The starting design was a 120-residue nanobody directed at an AMP-binding enzyme C-terminal domain-containing protein from Pseudonocardia sp. 73-21. Every structure and binding outcome described here came from computation, and nothing was measured. Residues are numbered sequentially along each chain, without an antibody numbering scheme.

Target: MVDRYKDIVKSGGKNVSSMRVEAVLHAHPGVLRAAVIGLPHQRWGEAVTAVVVSRPGAVADEKDVLGFCRDRLAGFERPKRVVFADGLPETVGGKVLTYKLRAQLAELYGG

Starting nanobody: QVQLQESGGGLVQAGGSLRLSCAASGSISSFIRMDWDRQAPGKQRELVATIISDGSTAYADSVKGRFTISRDNAKNTVYLQMNSLKPEDTAVYYCNANEVLSPGEYSDYWGQGTQVTVSS

Here is the predicted structure of the unmutated complex.
Amino acid sequence: MVDRYKDIVKSGGKNVSSMRVEAVLHAHPGVLRAAVIGLPHQRWGEAVTAVVVSRPGAVADEKDVLGFCRDRLAGFERPKRVVFADGLPETVGGKVLTYKLRAQLAELYGG
Amino acid sequence: QVQLQESGGGLVQAGGSLRLSCAASGSISSFIRMDWDRQAPGKQRELVATIISDGSTAYADSVKGRFTISRDNAKNTVYLQMNSLKPEDTAVYYCNANEVLSPGEYSDYWGQGTQVTVSS
Repeated sequence: MVDRYKDIVKSGGKNVSSMRVEAVLHAHPGVLRAAVIGLPHQRWGEAVTAVVVSRPGAVADEKDVLGFCRDRLAGFERPKRVVFADGLPETVGGKVLTYKLRAQLAELYGG
Repeated sequence: QVQLQESGGGLVQAGGSLRLSCAASGSISSFIRMDWDRQAPGKQRELVATIISDGSTAYADSVKGRFTISRDNAKNTVYLQMNSLKPEDTAVYYCNANEVLSPGEYSDYWGQGTQVTVSS
């Protein structure tokens, strides 16, 4: 299994780069860490989904982060949801274990 | 390996100005966000100013209207212009930069800090 196709979320028949969306999310001053995953969705096949860890002391909610993305990403690239977490599951080297996030959030869009 | 070095700190009277510089050892054009943070003795490190790759900026409420962040990609340097300084601005100021290296992989670079002291 090569991780290459894991950096692509296929949403509504369009290929979305998780790395591009993650870069936009990390530009938000309230974001400490972010990961982007595709989750099952009845309408889109997969929905672009952001999982975000906030900077200590930052006040940012889902609406704030979605608004930030709206100005910087095409519509098909934008996260459908932003889920806030206390931390991300990571390897020792600091790479996010996205399969754990997908498993944890598998039912986010109603399953 | 990217190294960040702050300079321009010092002692200044209240109402005065300073310009901090953060020089990077390599190109800053690929960085997503560069920040100035500060830490006063006994306090937590706080975000002061941010500039992102599209040129957008954000500031802490305590410094809005007094501080301006800017960057010069040709010189690989980020600046913090600090005007109307107050004693409560006294802190060590740190430069920070980040980039996404691959999906789910993030790198964060910090300078060693420069002291700013504002006397009343």

The nanobody sat against a target helix and the loop following it. Its Ile32, Ile52 and Val100 covered a patch formed by target Met19, Ala23, His26, Ala27 and Phe68, while its Arg33 hydrogen-bonded to the target backbone at His26, His28 and Val31. Binder Asp35 and Asp37 formed salt bridges with target Arg55, as binder Asp54 did with target Arg72. In CDR3, Pro103 rested on target Asp7 and Met19, and Gly104 made backbone hydrogen bonds to target Glu22 and Val96.

The first mutant combined Ile32Asn, Val100Tyr and Ser107Leu, and its predicted affinity was lowered relative to the start. It could not be placed reliably on the target. Binder Ile32 and Val100 had both lain against the target helix, so a polar amide or a bulky ring may have fitted poorly there, but the three edits could not be separated.

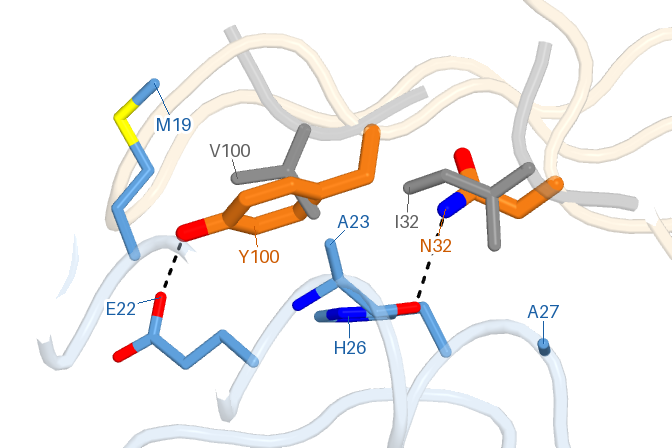
Val100Tyr and Ile32Asn near target Met19, Ala23, His26 and Ala27, with old side chains gray, new ones orange and target residues blue. Here and below, any dashes link polar atoms that lie close in one sampled model; the text goes by what most predictions agree on, which may be fewer bonds.

With Ser56Leu in CDR2, the running best remained the better predicted binder. The serine had only grazed target Arg72, yet the mutant had no dependable docked position. So faint a contact did not explain the loss.

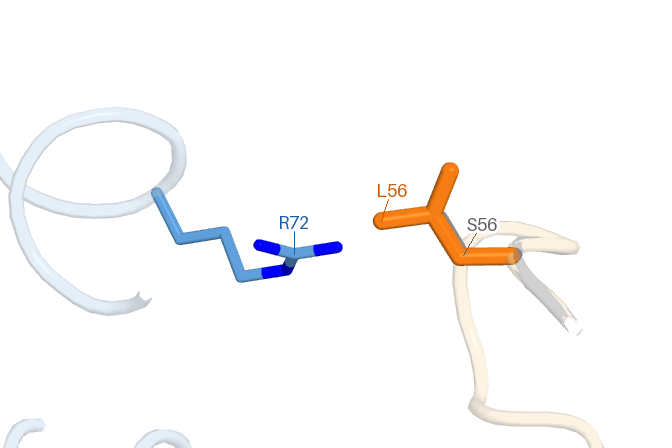
Ser56Leu beside target Arg72, with the mutant laid onto the earlier design's pose.

When Ser102Gly and Glu105Tyr went into CDR3, predicted affinity rose. Glu105 had lacked a steady partner, whereas the tyrosine lay against target Gly94 and Lys95, a plausible seat for a flat ring. Gly102, like the serine, only brushed target Met19 and Glu22. Binder Pro103 gained a backbone hydrogen bond to target Lys95, and binder Tyr106 one to the backbone of target Leu32, although binder Leu47 and Ile52 lost contact with target Arg55 and Phe68, respectively. Both edits were carried forward, with the credit shared.

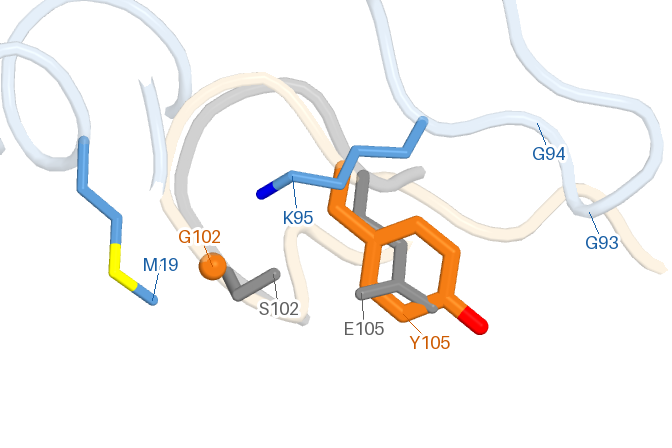
Glu105Tyr and Ser102Gly with target Met19, Gly93, Gly94 and Lys95.

The mutant bearing Ser56Asn, Asn98Gln and Tyr106Phe underperformed the running best in predicted binding. Phe106 still lay against target His26 and Arg33 and reached Glu22, but lacked the hydroxyl and the hydrogen bonds to target Leu32 and Arg33. The new residues at binder positions 56 and 98 made only glancing contacts, and binder Ile32 lost target Ala27. No single cause could be assigned.

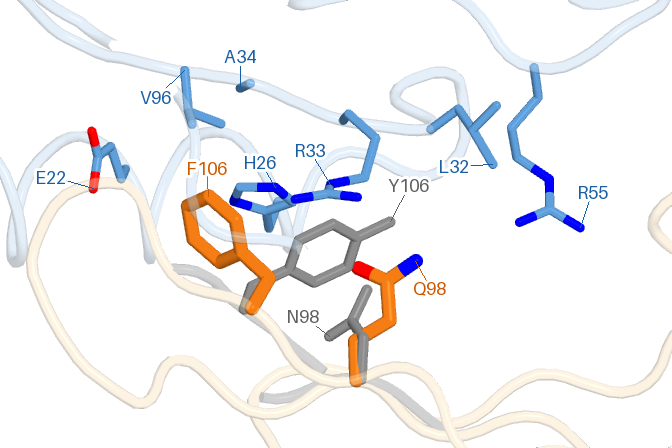
Tyr106Phe and Asn98Gln with target Glu22, His26, Leu32 and Arg33.

Benchmarked against the running best, the mutant with Val100Phe, Pro103Leu and Tyr106Leu ranked far lower for predicted binding. Its placement was uncertain. All three CDR3 residues had touched the target, and a ring at 100 or the loss of proline's backbone constraint could have disturbed the loop.

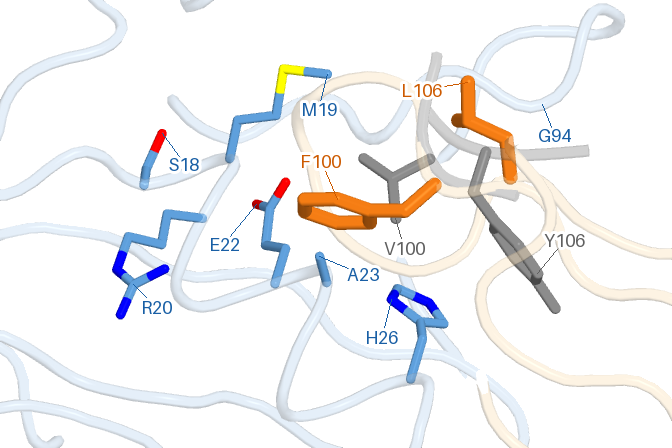
Tyr106Leu and Val100Phe, laid onto the earlier design's pose, near target Met19, Glu22, Ala23 and His26.

With Val100Ile alone, predicted binding was roughly preserved. Isoleucine covered the same target Met19, Ala23 and His26, so the extra carbon seemed to be tolerated without adding anything. Valine stayed.

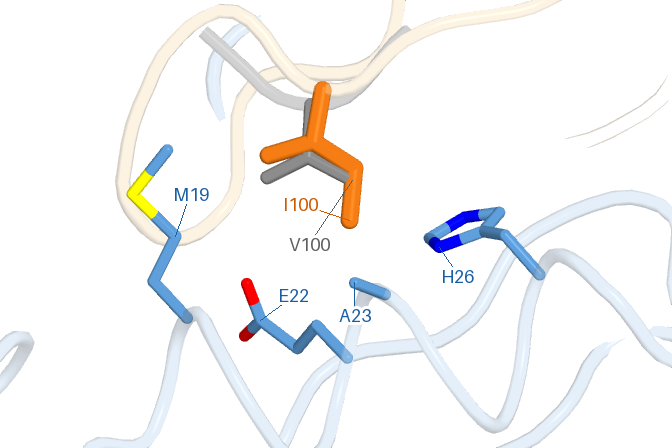
Val100Ile against target Met19, Glu22, Ala23 and His26.

Next came Ile32Val, Ala58Ser and Ser107Ala, which raised predicted affinity. The shorter Val32 in CDR1 kept target Ala23 and His26 but not Ala27. Binder Ser58 skimmed target Pro29, and position 107 still had no steady partner. These small shifts did not account for the gain, and all three edits were carried forward.

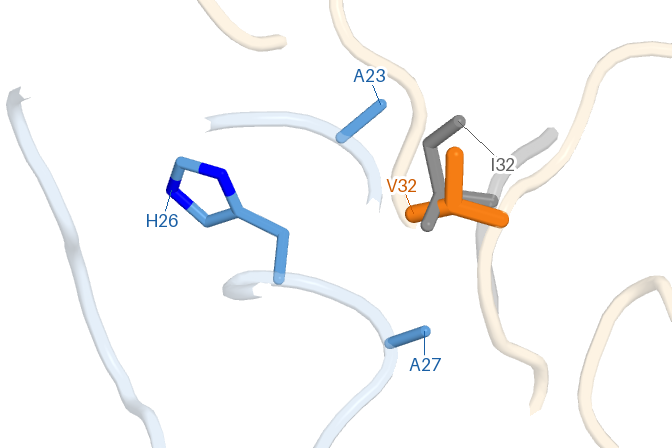
Ile32Val against target Ala23, His26 and Ala27.

Once Tyr106Ala was made, the running best was outperformed in the predictions. Alanine gave up the tyrosine's packing and hydrogen bond with target Arg33 but stayed against target His26. Meanwhile, binder Val32 reached target Ala27, and binder Asn98 settled against target His26. Removing the ring may have let its neighbors seat more closely, outweighing the lost bond. The edit was kept.

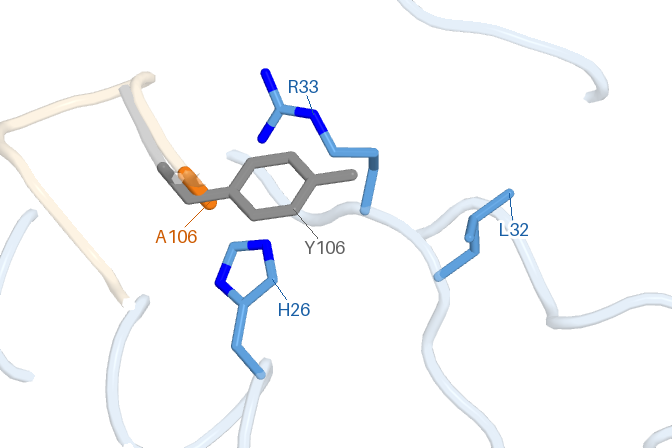
Tyr106Ala with target His26, Leu32 and Arg33.

When Asn98Val, Val100Ile and Ala106Trp entered together, predicted affinity fell. Trp106 spread across target His26, Arg33 and Val96, while binder Val98 drew back from His26 and Ile100 kept the valine's partners. Since Val100Ile had been neutral alone, suspicion fell on the other edits, particularly the return of bulk at 106.

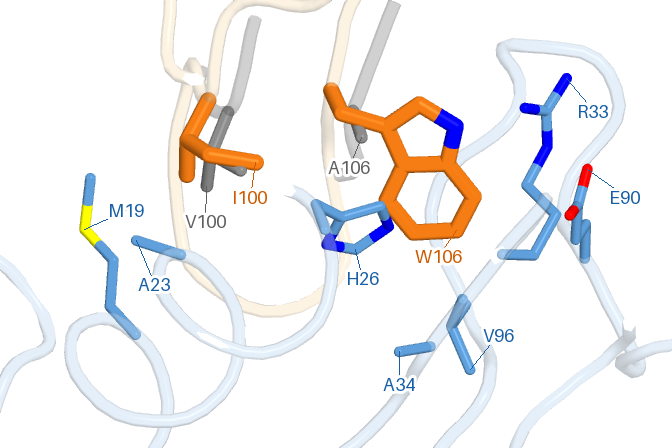
Val100Ile and Ala106Trp with target Met19, Ala23, His26, Arg33 and Val96.

The Ile52Leu and Asn98Thr mutant was predicted to bind less well than the running best. Binder Leu52 still met target Ala27 and Phe68, and Thr98 still met target His26. Both edits altered side-chain branching, but the unchanged contacts left the decline unexplained.

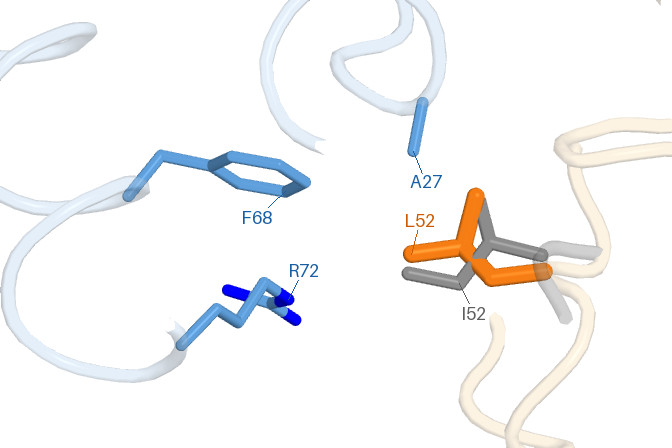
Ile52Leu with target Ala27, Phe68 and Arg72.

Against the same running best, Asp35Glu with Gly104Asp ranked far lower for predicted binding. No trustworthy arrangement of the complex emerged. Lengthening binder Asp35 may have spoiled its salt bridge with target Arg55. Equally, binder Gly104 had bonded through its backbone to target Glu22 and Val96, where an aspartate could bring both crowding and charge repulsion.

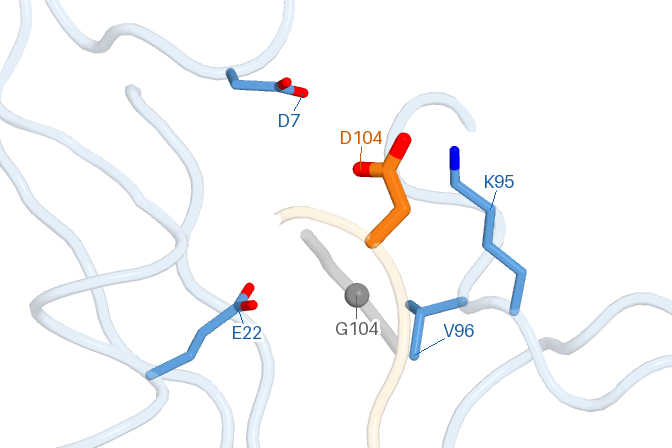
Gly104Asp, laid onto the earlier design's pose, among target Asp7, Glu22, Lys95 and Val96.

With Asp54Trp in CDR2, predicted binding was diminished. The tryptophan found target Val24 and Ala27, but the salt bridge to target Arg72 disappeared, and binder Ile52 lost target Phe68. The new hydrophobic contact apparently did not repay those losses.

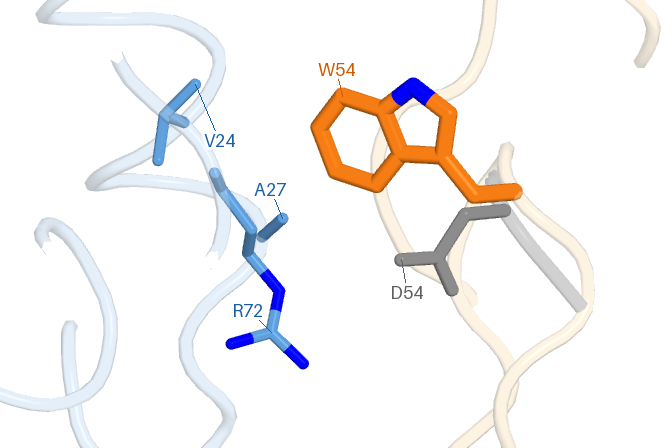
Asp54Trp with target Val24, Ala27 and Arg72.

Pairing Asp54Thr with Leu101Ile lowered predicted affinity sharply. Thr54 lost the bridge to target Arg72 and found no replacement, and binder Val32 slipped off target Ala27. Position 101 skirted target Met19 as before. Although the edits were not separated, the result again suggested that the charge at 54 mattered.

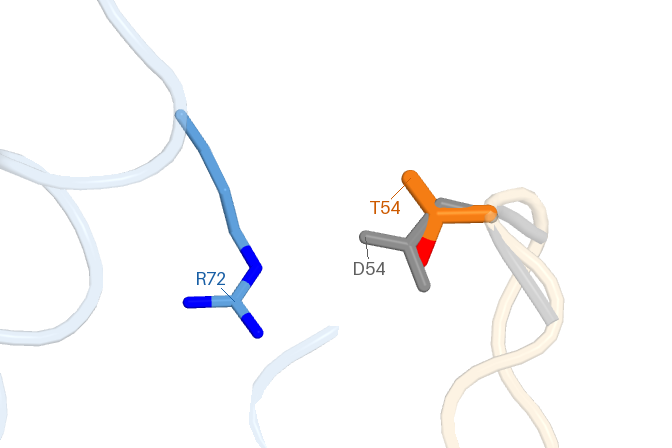
Asp54Thr beside target Arg72.

After Pro103Ile, the running best remained by far the better predicted binder. Isoleucine still touched target Asp7 and Met19, and binder Gly104 even gained a backbone hydrogen bond to target Arg33. The contacts thus offered no explanation, though proline's ring may have held CDR3 in a favorable shape.

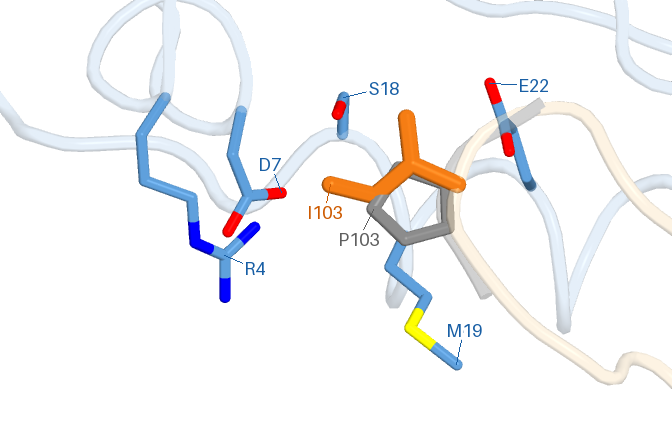
Pro103Ile among target Asp7, Ser18, Met19 and Glu22.

When Thr50Val and Gly102Asn were introduced, predicted affinity fell. Binder Val50 retained target Pro29, and Asn102 made the same faint contact with target Met19 and Glu22 as glycine. The loop may have needed glycine's backbone freedom, but the contacts did not identify a cause.

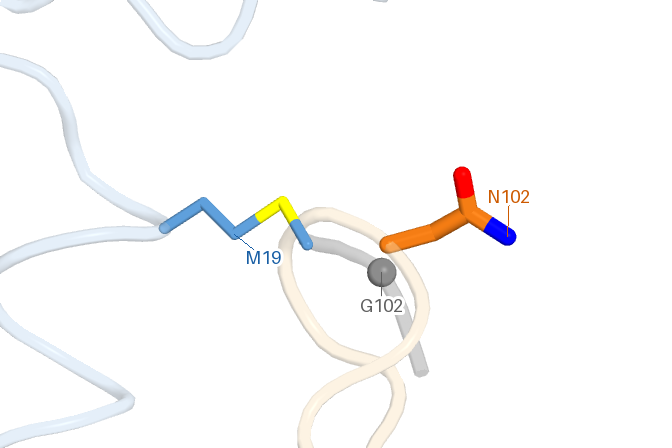
Gly102Asn near target Met19.

The Asp108Ser mutant outperformed the running best in predicted binding. The CDR3 aspartate had just reached target Leu32, whereas serine made no steady contact, and binder Asn98 lost its packing against target His26. Shedding an unpaired charge may have helped, although no new contact explained the gain. The edit was carried forward.

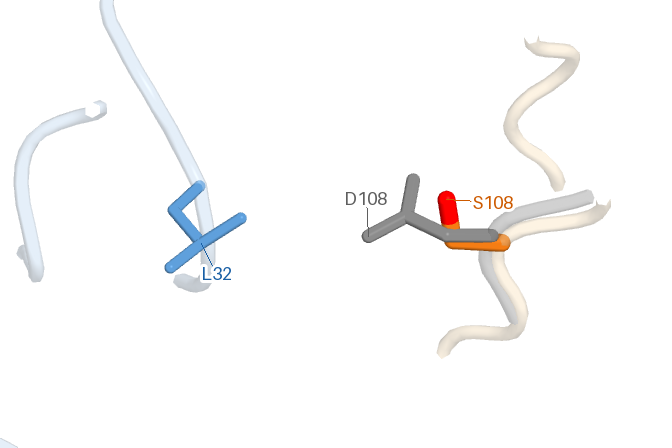
Asp108Ser near target Leu32.

Benchmarked against this running best, Asn98Val with Val100Ile ranked about equally for predicted binding. Val98 lightly touched target His26, and Ile100 again covered target Met19, Ala23 and His26. Neither edit was kept. Their neutrality pointed to Trp106 as the liability in the earlier triple mutant, though the background had since changed at 108.

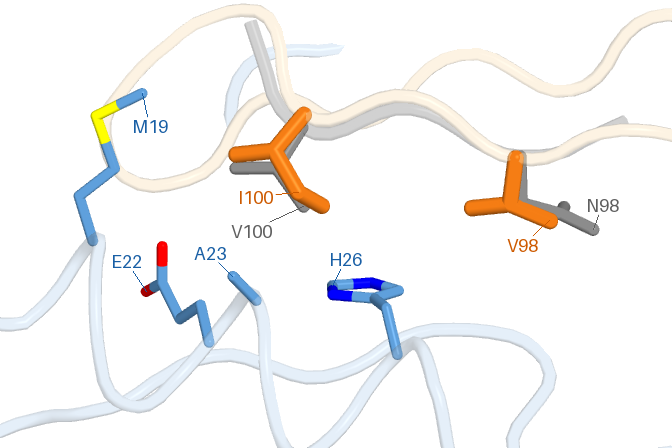
Val100Ile and Asn98Val with target Met19, Glu22, Ala23 and His26.

The best design overall carried Ile32Val, Ala58Ser, Ser102Gly, Glu105Tyr, Tyr106Ala, Ser107Ala and Asp108Ser. It was predicted to bind far better than the start, with a confidently modelled interface.

Final nanobody: QVQLQESGGGLVQAGGSLRLSCAASGSISSFVRMDWDRQAPGKQRELVATIISDGSTSYADSVKGRFTISRDNAKNTVYLQMNSLKPEDTAVYYCNANEVLGPGYAASYWGQGTQVTVSS

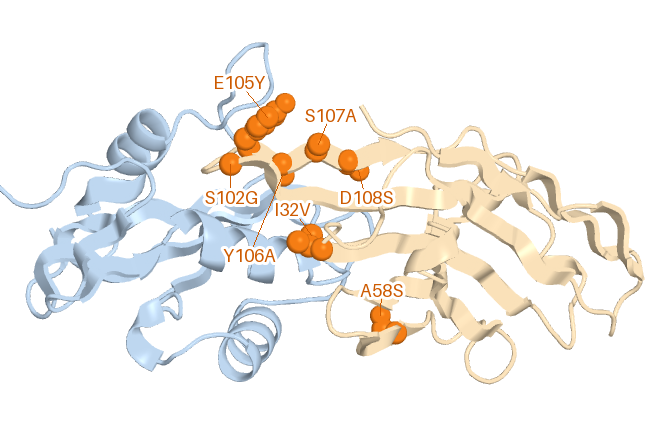
The final complex, with the target pale blue, the binder pale orange and side chains that differ from the start as orange spheres.

The predictions favored compact aliphatic side chains over the target's helical patch: valine at binder position 32, isoleucine at 52, and valine or isoleucine at 100. The best models retained binder Arg33 against the target backbone, Asp35 and Asp37 opposite target Arg55, and Asp54 opposite target Arg72. In CDR3 they favored Pro103, alanine at 106 and serine over aspartate at 108. The Gly102 and Tyr105 pair was also favored, with Gly104 bonding to target Glu22 and Val96 and the tyrosine ring lying on target Gly94 and Lys95.

The predictions argued against replacing binder Pro103 or Asp54, placing leucine at 56, or restoring a large ring at 106. Aromatics at 100 and aspartate at 104 were also suspect, though tested only alongside other edits. On this target, reaching more residues did not by itself improve predicted binding.